# A minibinder against 3-hydroxyacyl-CoA dehydrogenase type-2

The target was 3-hydroxyacyl-CoA dehydrogenase type-2.

Target sequence: MSKTRPGPGGERGVIINTASIAAYDGQIGQVAYAASKGAIVGMTLPLARDLASYGIRVNTIAPGLIDYYSTVVGLFMTPLLAGLPEKMQQQLGESVPFPSRLGNPEEYAQLVQAIIDNKMLNGETIRLDGALRMPPK

Starting binder: MKKRLSIKEYVEFIKENVDSIKIPPNKDGDHDSYIFLQGDDKLVSVRYKLDEDGELYAEVEELN

Predicted structure:
């Protein structure tokens, strides 16, 4: 069974990086975190261009506030949100314009699958945040 | 064993191994990046970090 053959159109794979909306809406105290996530956002397009001749797409997801589910192999968990009582997580979700709740891991996974399936998605960063824009504090 | 690759070295690593490595989602949950390639000979984990000078690099680890 061959698993190294290029797919339709010569595709060999897709890289999906995770940044954060902090790359755009960084809060007081988040300089280093925002810088690290901004670097991931900033390299997305040039990395996609460098790897294009090898049939590799490169995209980035910038999630907002995501609810924790222990069964996802760590795709969306942050230590801060995982440690909060459930009521506080619900209160954080109320700041999201719509839907007024935390995002869930299945929503992130659906976007990952959509990126895998849609070959025209390349070199893009997608905010997944319910239109949330983080306040300064 | 974790290896620290400059971004330039990381790009060359991907090009050299595009047909032979598989990079699954990382297991620890708090990683900055997830990489999916279609190889099946070797599992590799990748994280992006900033060094002491603020330059981005890739930390690569072969998973057996």

All structures and binding outcomes here were predicted from models of the interface, not measured.

## The binder's second strand and first helix

Applied to the starting binder, the first baseline, G29Q+F36Y+L37V was predicted to be detrimental to binding. In the binder's second strand, F36 had made a backbone hydrogen bond with target V14 and packed against V112, while L37 lay against target G13. Loop residue G29 only grazed target F76 and M77. The mutant could not be placed reliably on the target, and no single mutation could be blamed.

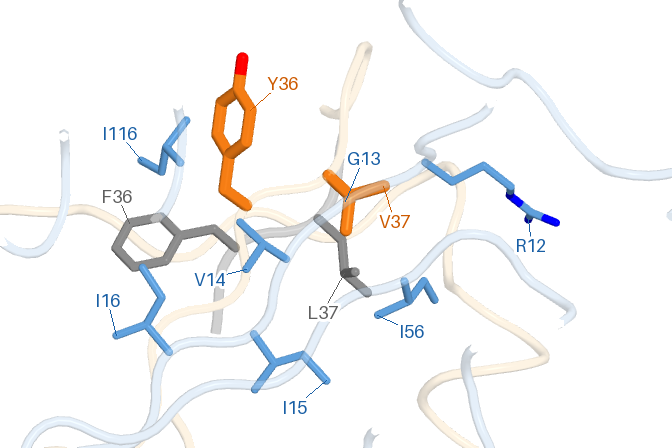
F36Y+L37V near target G13, V14 and I15, with old side chains in gray, new ones in orange and target residues in blue. Only one of the repeated predictions is pictured each time, with dashes for its possible hydrogen bonds; only those that persist from model to model count as bonds in the text.

The binder bearing Y10R was predicted to stick to the target far worse than the baseline. Y10, in the first helix, had only brushed target I15, yet the mutant had no dependable pose. So light a contact did not explain the loss. The ring may have supported the binder's own core, where a charged arginine would fit poorly.

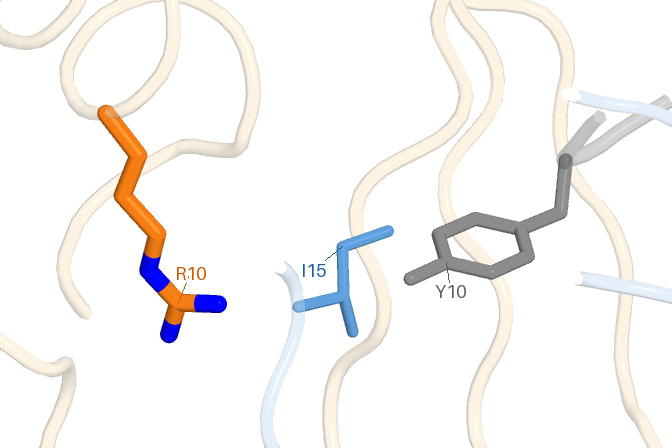
Y10R near target I15, with the mutant laid onto the earlier design's pose.

Following K15E, the binder was expected to bind more weakly. K15, on the same helix, had rested against target L51 and Y54, and the mutant did not settle into a clear pose. Lysine has a long hydrocarbon stem that can cover such residues. Glutamate shortens that stem and reverses the charge, perhaps unfavorably so near target D50.

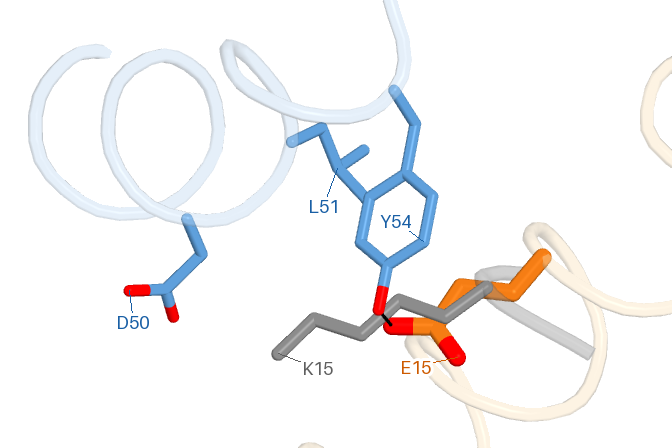
K15E with target D50, L51 and Y54.

The D19E mutant was predicted to engage the target less tightly than the baseline did. Helix residue D19 had packed against target T4 and formed a salt bridge with R12, whereas the mutant's placement was uncertain. Because glutamate keeps the charge and adds only a methylene, the result suggested that the reach of the acid mattered.

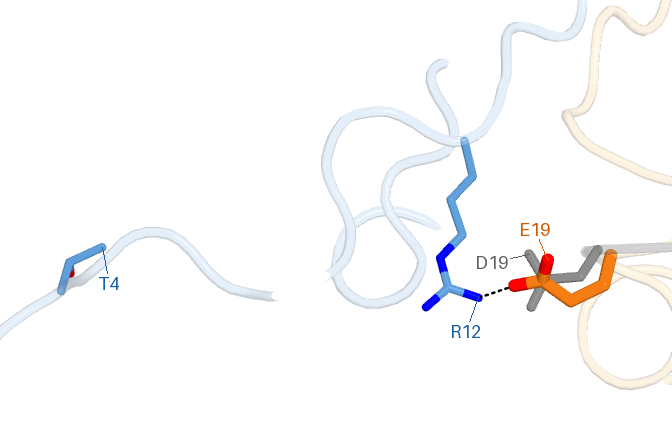
D19E with target T4 and R12.

## The loops and the strand between them

S33V was predicted to be neutral for binding. Loop residue S33 had lightly touched target I16, N17, T18 and I40, and valine made similarly faint contact with I15, I16 and N17. Binder Q38 gained a backbone hydrogen bond with target R12, to no net benefit. The starting design remained the baseline.

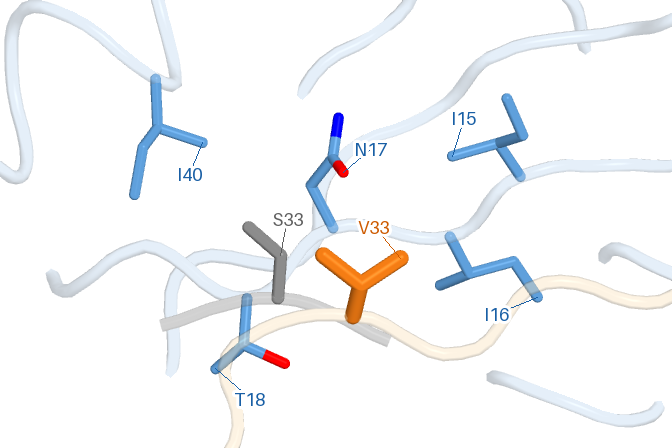
S33V with target I15, I16, N17, T18 and I40.

With G29Y, the binder was predicted to stick worse than the baseline. The glycine's marginal contact with target F76 and M77 gave way to a model with no reliable pose. Glycine allows tight turns and takes little room, so this loop may have needed either property. Both mutants that replaced it had fared poorly, although the earlier one carried other changes.

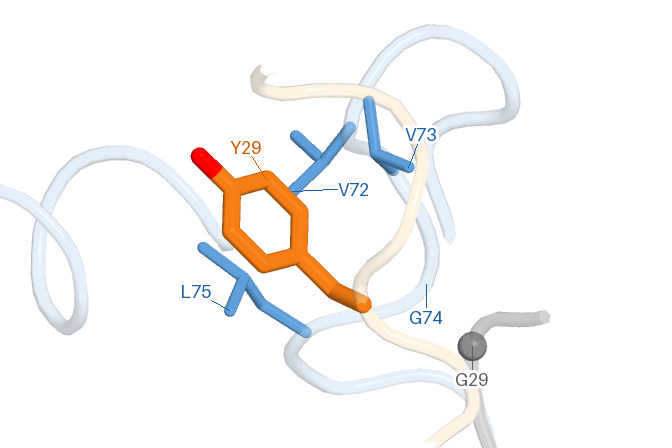
G29Y near target V72, V73, G74 and L75, with the mutant laid onto the earlier design's pose.

After F36M, the binder was expected to bind about as strongly as before. Methionine kept the strand's backbone hydrogen bond with target V14 and packed against V14 and I116 instead of V112. One hydrophobic side chain could apparently stand in for another on this nonpolar patch, but the mutation was not kept.

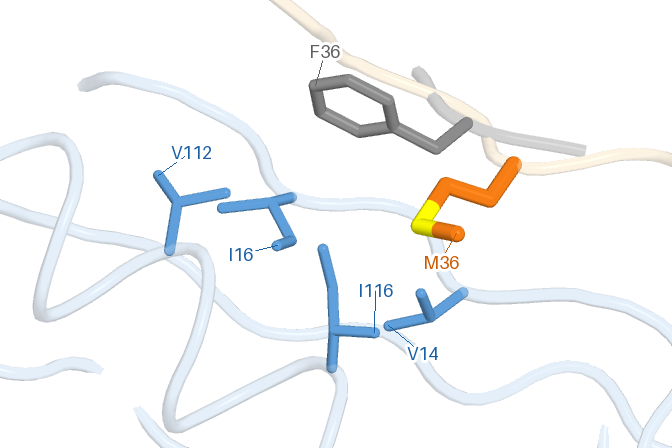
F36M with target V14, I16, V112 and I116.

The binder bearing D40W engaged the target less tightly in the prediction than the baseline did. D40, in the loop after the second strand, had no lasting target contact, so no broken interaction accounted for the mutant's uncertain pose. A large indole may simply have suited this loop less well than a small acid.

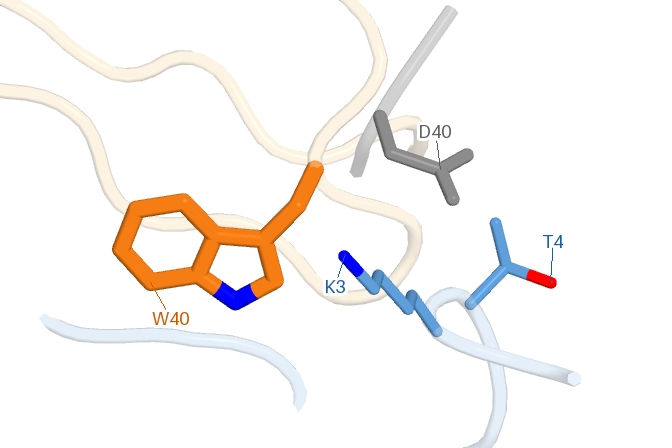
D40W near target K3 and T4, with the mutant laid onto the earlier design's pose.

Applied to the baseline, L37T was predicted to be neutral and was not carried forward. Leucine had packed against target G13, while the smaller threonine only skimmed R12 and G13. In this pose, that packing seemed to contribute little.

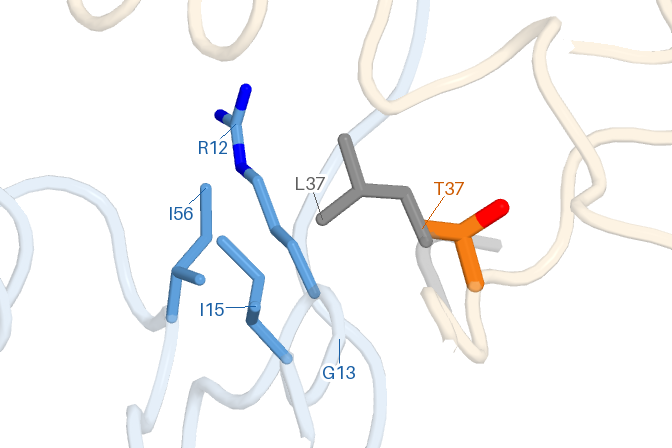
L37T with target R12, G13, I15 and I56.

The binder bearing D30R+L37F+L56R was predicted to stick worse than the baseline, and it had no well-defined pose. Loop residue D30 had grazed target P79, L37 had lain on G13, and L56, in the fourth strand, had packed against A39 and M43 of a target helix. Putting a charge on that hydrophobic surface was a plausible cost, but the mutations' effects could not be separated.

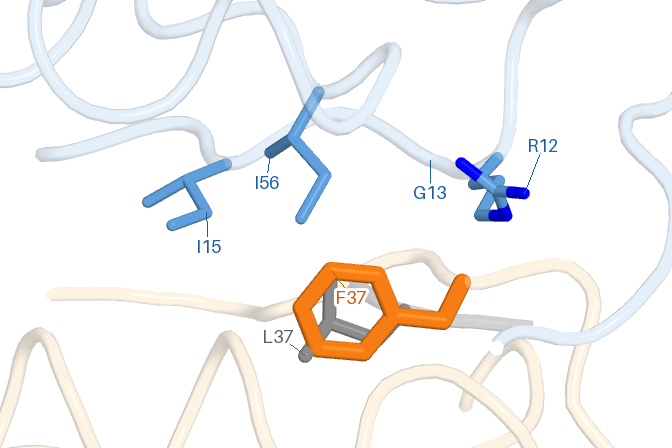
L37F with target R12, G13, I15 and I56.

Following I23V+P24D+Y34P, predicted binding was about as strong as before, and the baseline stood. Loop positions 23 and 24 had no persistent target contact in either design. Y34 had made a backbone hydrogen bond with target I16, whereas proline, which lacks an amide hydrogen, only brushed I15, I16 and N17.

The pose shifted as well. Binder I35 took over the bond to target I16 and moved its packing from I15 to V112, while binder F36 came to rest on I15. In effect, the strand pairing had slid by one residue.

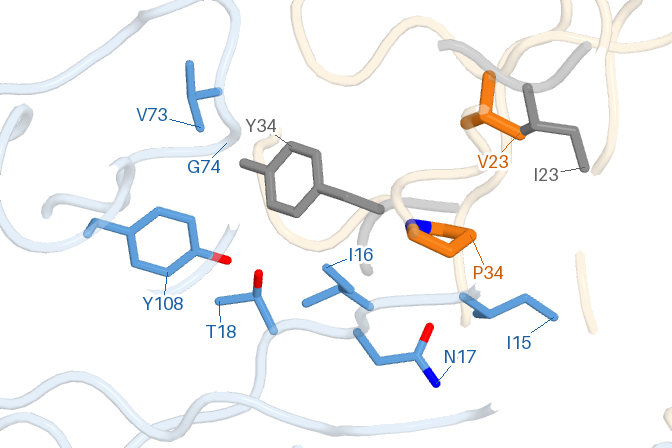
Y34P+I23V with target I15, I16, N17, T18 and V73.

The S33I mutant was expected to engage the target about as tightly as the baseline did, and it too was set aside. Serine's light contacts were replaced by equally light ones with target I15 and I16. As with valine, extra hydrophobic bulk at position 33 found no firm packing.

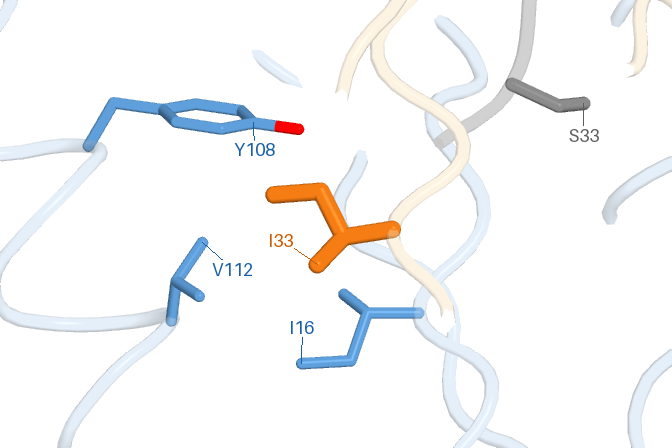
S33I near target I16, Y108 and V112, with the old binder laid onto the new pose.

## The helix face over target I15 and I56

V18F+I23V+Y34P was predicted to be beneficial for binding, and this mutant became the baseline. Helix residue V18 had packed against target R12 and I56, and phenylalanine extended that coverage to G13 and I15. V23 still made no lasting contact. P34 again gave up the bond to target I16, and the pose shifted so that binder I35 made that bond and F36 replaced I35 on target I15.

The broader packing of the aromatic ring was an attractive explanation, since I23V and Y34P had appeared in a neutral mutant. That mutant also carried P24D, however, so V18F was never isolated.

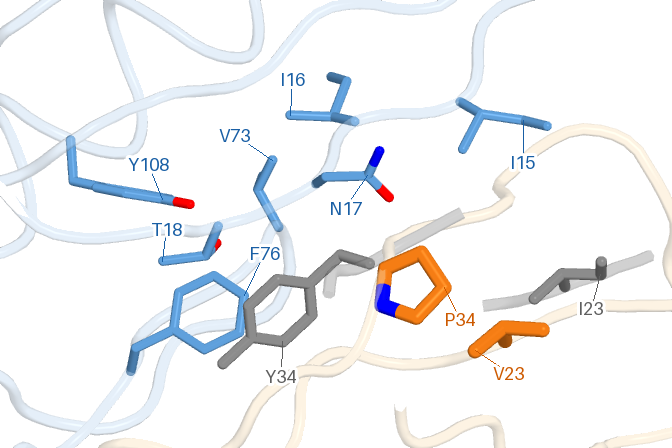
Y34P+I23V with target I15, I16, N17, T18 and F76.

The binder bearing I14M was predicted to stick worse than this new baseline. Helix residue I14 had packed against target I15 and L51, but methionine reached only I15. Elsewhere, binder D19 gained a hydrogen bond to target S2 and binder H31 packed against M77, without making up the difference. The branched isoleucine probably fitted this hydrophobic site better than a flexible chain.

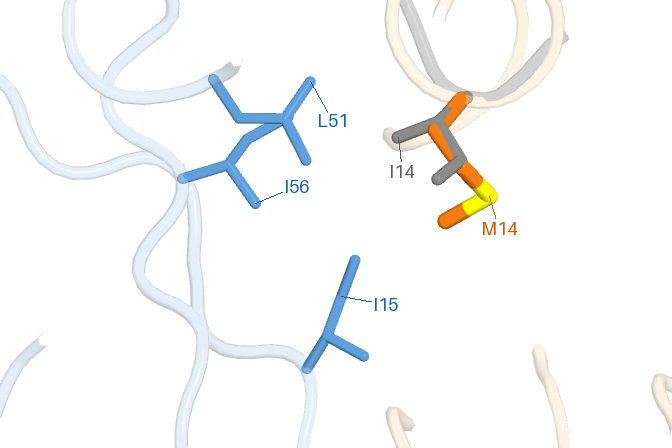
I14M with target I15, L51 and I56.

Following I14S, the binder was expected to bind far more weakly, and no trustworthy pose emerged. Serine is too short and polar to replace isoleucine against target I15 and L51. Together, the substitutions at position 14 suggested that hydrophobic bulk mattered greatly and that its shape mattered too.

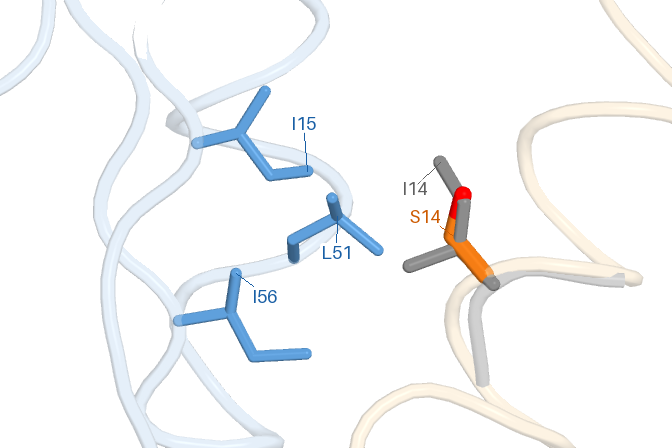
I14S with target I15, L51 and I56.

## The strand's end and the flanking loops

The L37W mutant was predicted to engage the target less tightly than the baseline did. In the baseline's shifted pairing, L37 only grazed target I116. Tryptophan packed against that residue, but the pose moved, perhaps because the ring was too large to fit without disturbing the strand.

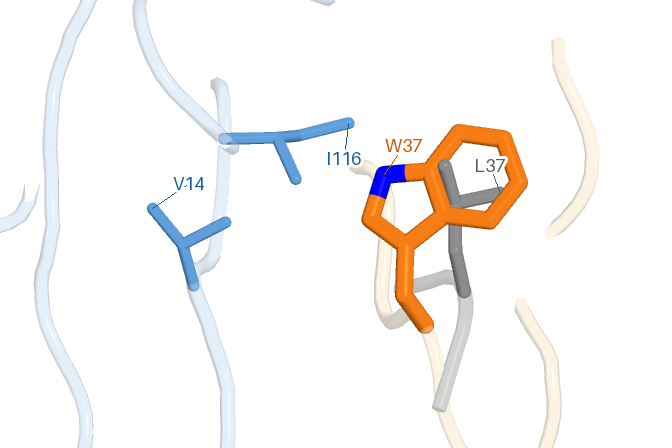
L37W with target V14 and I116.

Applied to the baseline, L37A was predicted to be strongly detrimental. Where leucine had made only light contact, alanine formed a backbone hydrogen bond with target V14 and packed against I116, and binder I35 gained packing on V112. These added contacts did not explain the large loss. With both a larger and a smaller residue faring worse, and threonine tolerated in the earlier pose, position 37 appeared to prefer a medium-sized side chain.

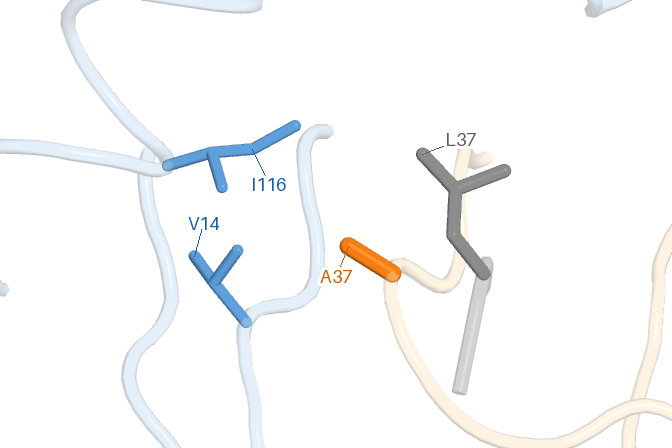
L37A with target V14 and I116.

The binder bearing Q38P was predicted to stick better than the baseline and took its place. Q38, just beyond the strand, had packed against target R12 and G13, which proline only skimmed. The pose shifted, however, and neighboring L37 gained a backbone hydrogen bond with target V14 and packing against V14 and I116.

Proline's restricted backbone may have held the strand's end in a shape suited to pairing. L37A had made the same hydrogen bond and fared badly, so any benefit probably also depended on the leucine side chain.

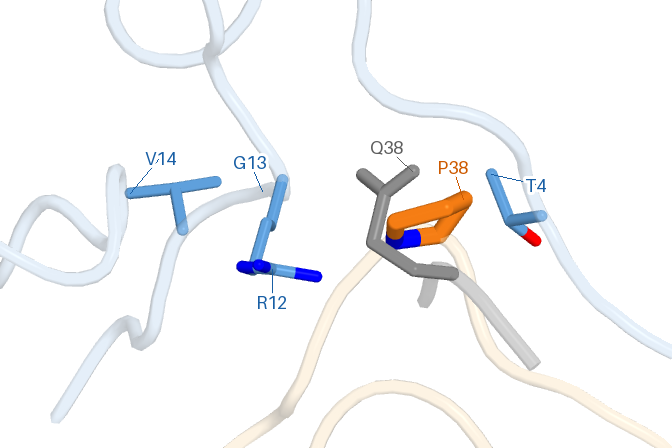
Q38P with target T4, R12, G13 and V14.

Following P24D, the binder was expected to bind more strongly, and the mutation was kept. Neither proline nor aspartate made lasting target contact from this loop position, so direct interactions did not explain the gain. A change in the loop's preferred shape was one possibility. P24D had earlier been part of a neutral combination, so its value may have depended on the surrounding mutations.

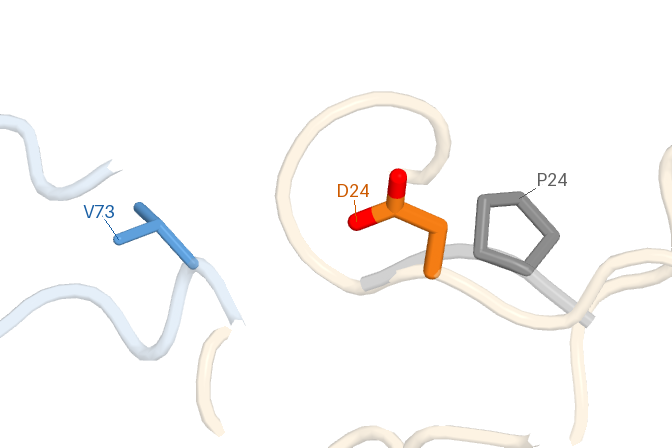
P24D near target V73.

## What the target wants from a binder

The best design carried V18F+I23V+P24D+Y34P+Q38P. It was predicted to bind far better than the starting design, with a confidently modelled interface.

Final binder: MKKRLSIKEYVEFIKENFDSIKVDPNKDGDHDSPIFLPGDDKLVSVRYKLDEDGELYAEVEELN

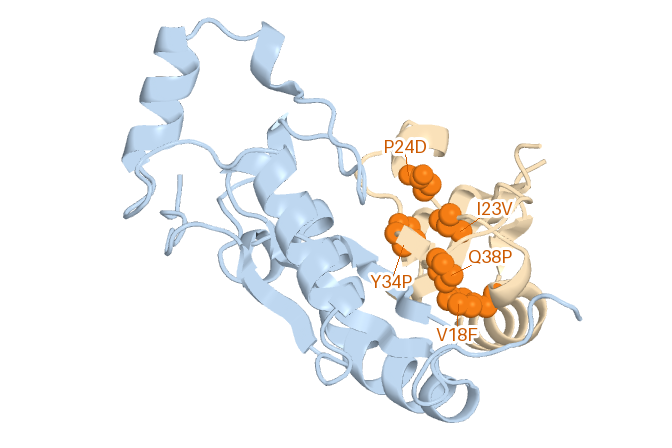
The final complex, with the target in pale blue, the binder in pale orange and side chains that differ from the start as orange spheres.

The predictions favored a binder strand paired with the target's V14 to I16 segment and flanked by hydrophobic side chains. Binder I35 bonded to the backbone of target I16 and packed against V72 and V112, F36 covered target I15, and L37 bonded to V14 and packed against V14 and I116. Prolines at positions 34 and 38 bracketed this arrangement.

On the helix, the predictions favored a branched hydrophobe at position 14 against target I15 and L51, lysine at 15 against L51 and Y54, and the short acid at 19 paired with R12. The best design also had an aromatic ring at 18 spanning target R12, G13, I15 and I56.

Other modelled contacts were never tested alone in this pose. Binder Y48 hydrogen-bonded to target N17 and packed against I40 and M43, while L50 and L56 covered target A35, S36, A39 and M43. Binder P25 and N26 met target V72 and V73, and binder D32 and D40 formed salt bridges with target K37 and K3, respectively.

The predictions argued against arginine at binder position 10, serine or methionine at 14, glutamate at 15 or 19, bulky aromatics at 29 or 40, and very small or very large residues at 37. They favored well-fitted hydrophobic packing around the paired strand over simply adding contacts.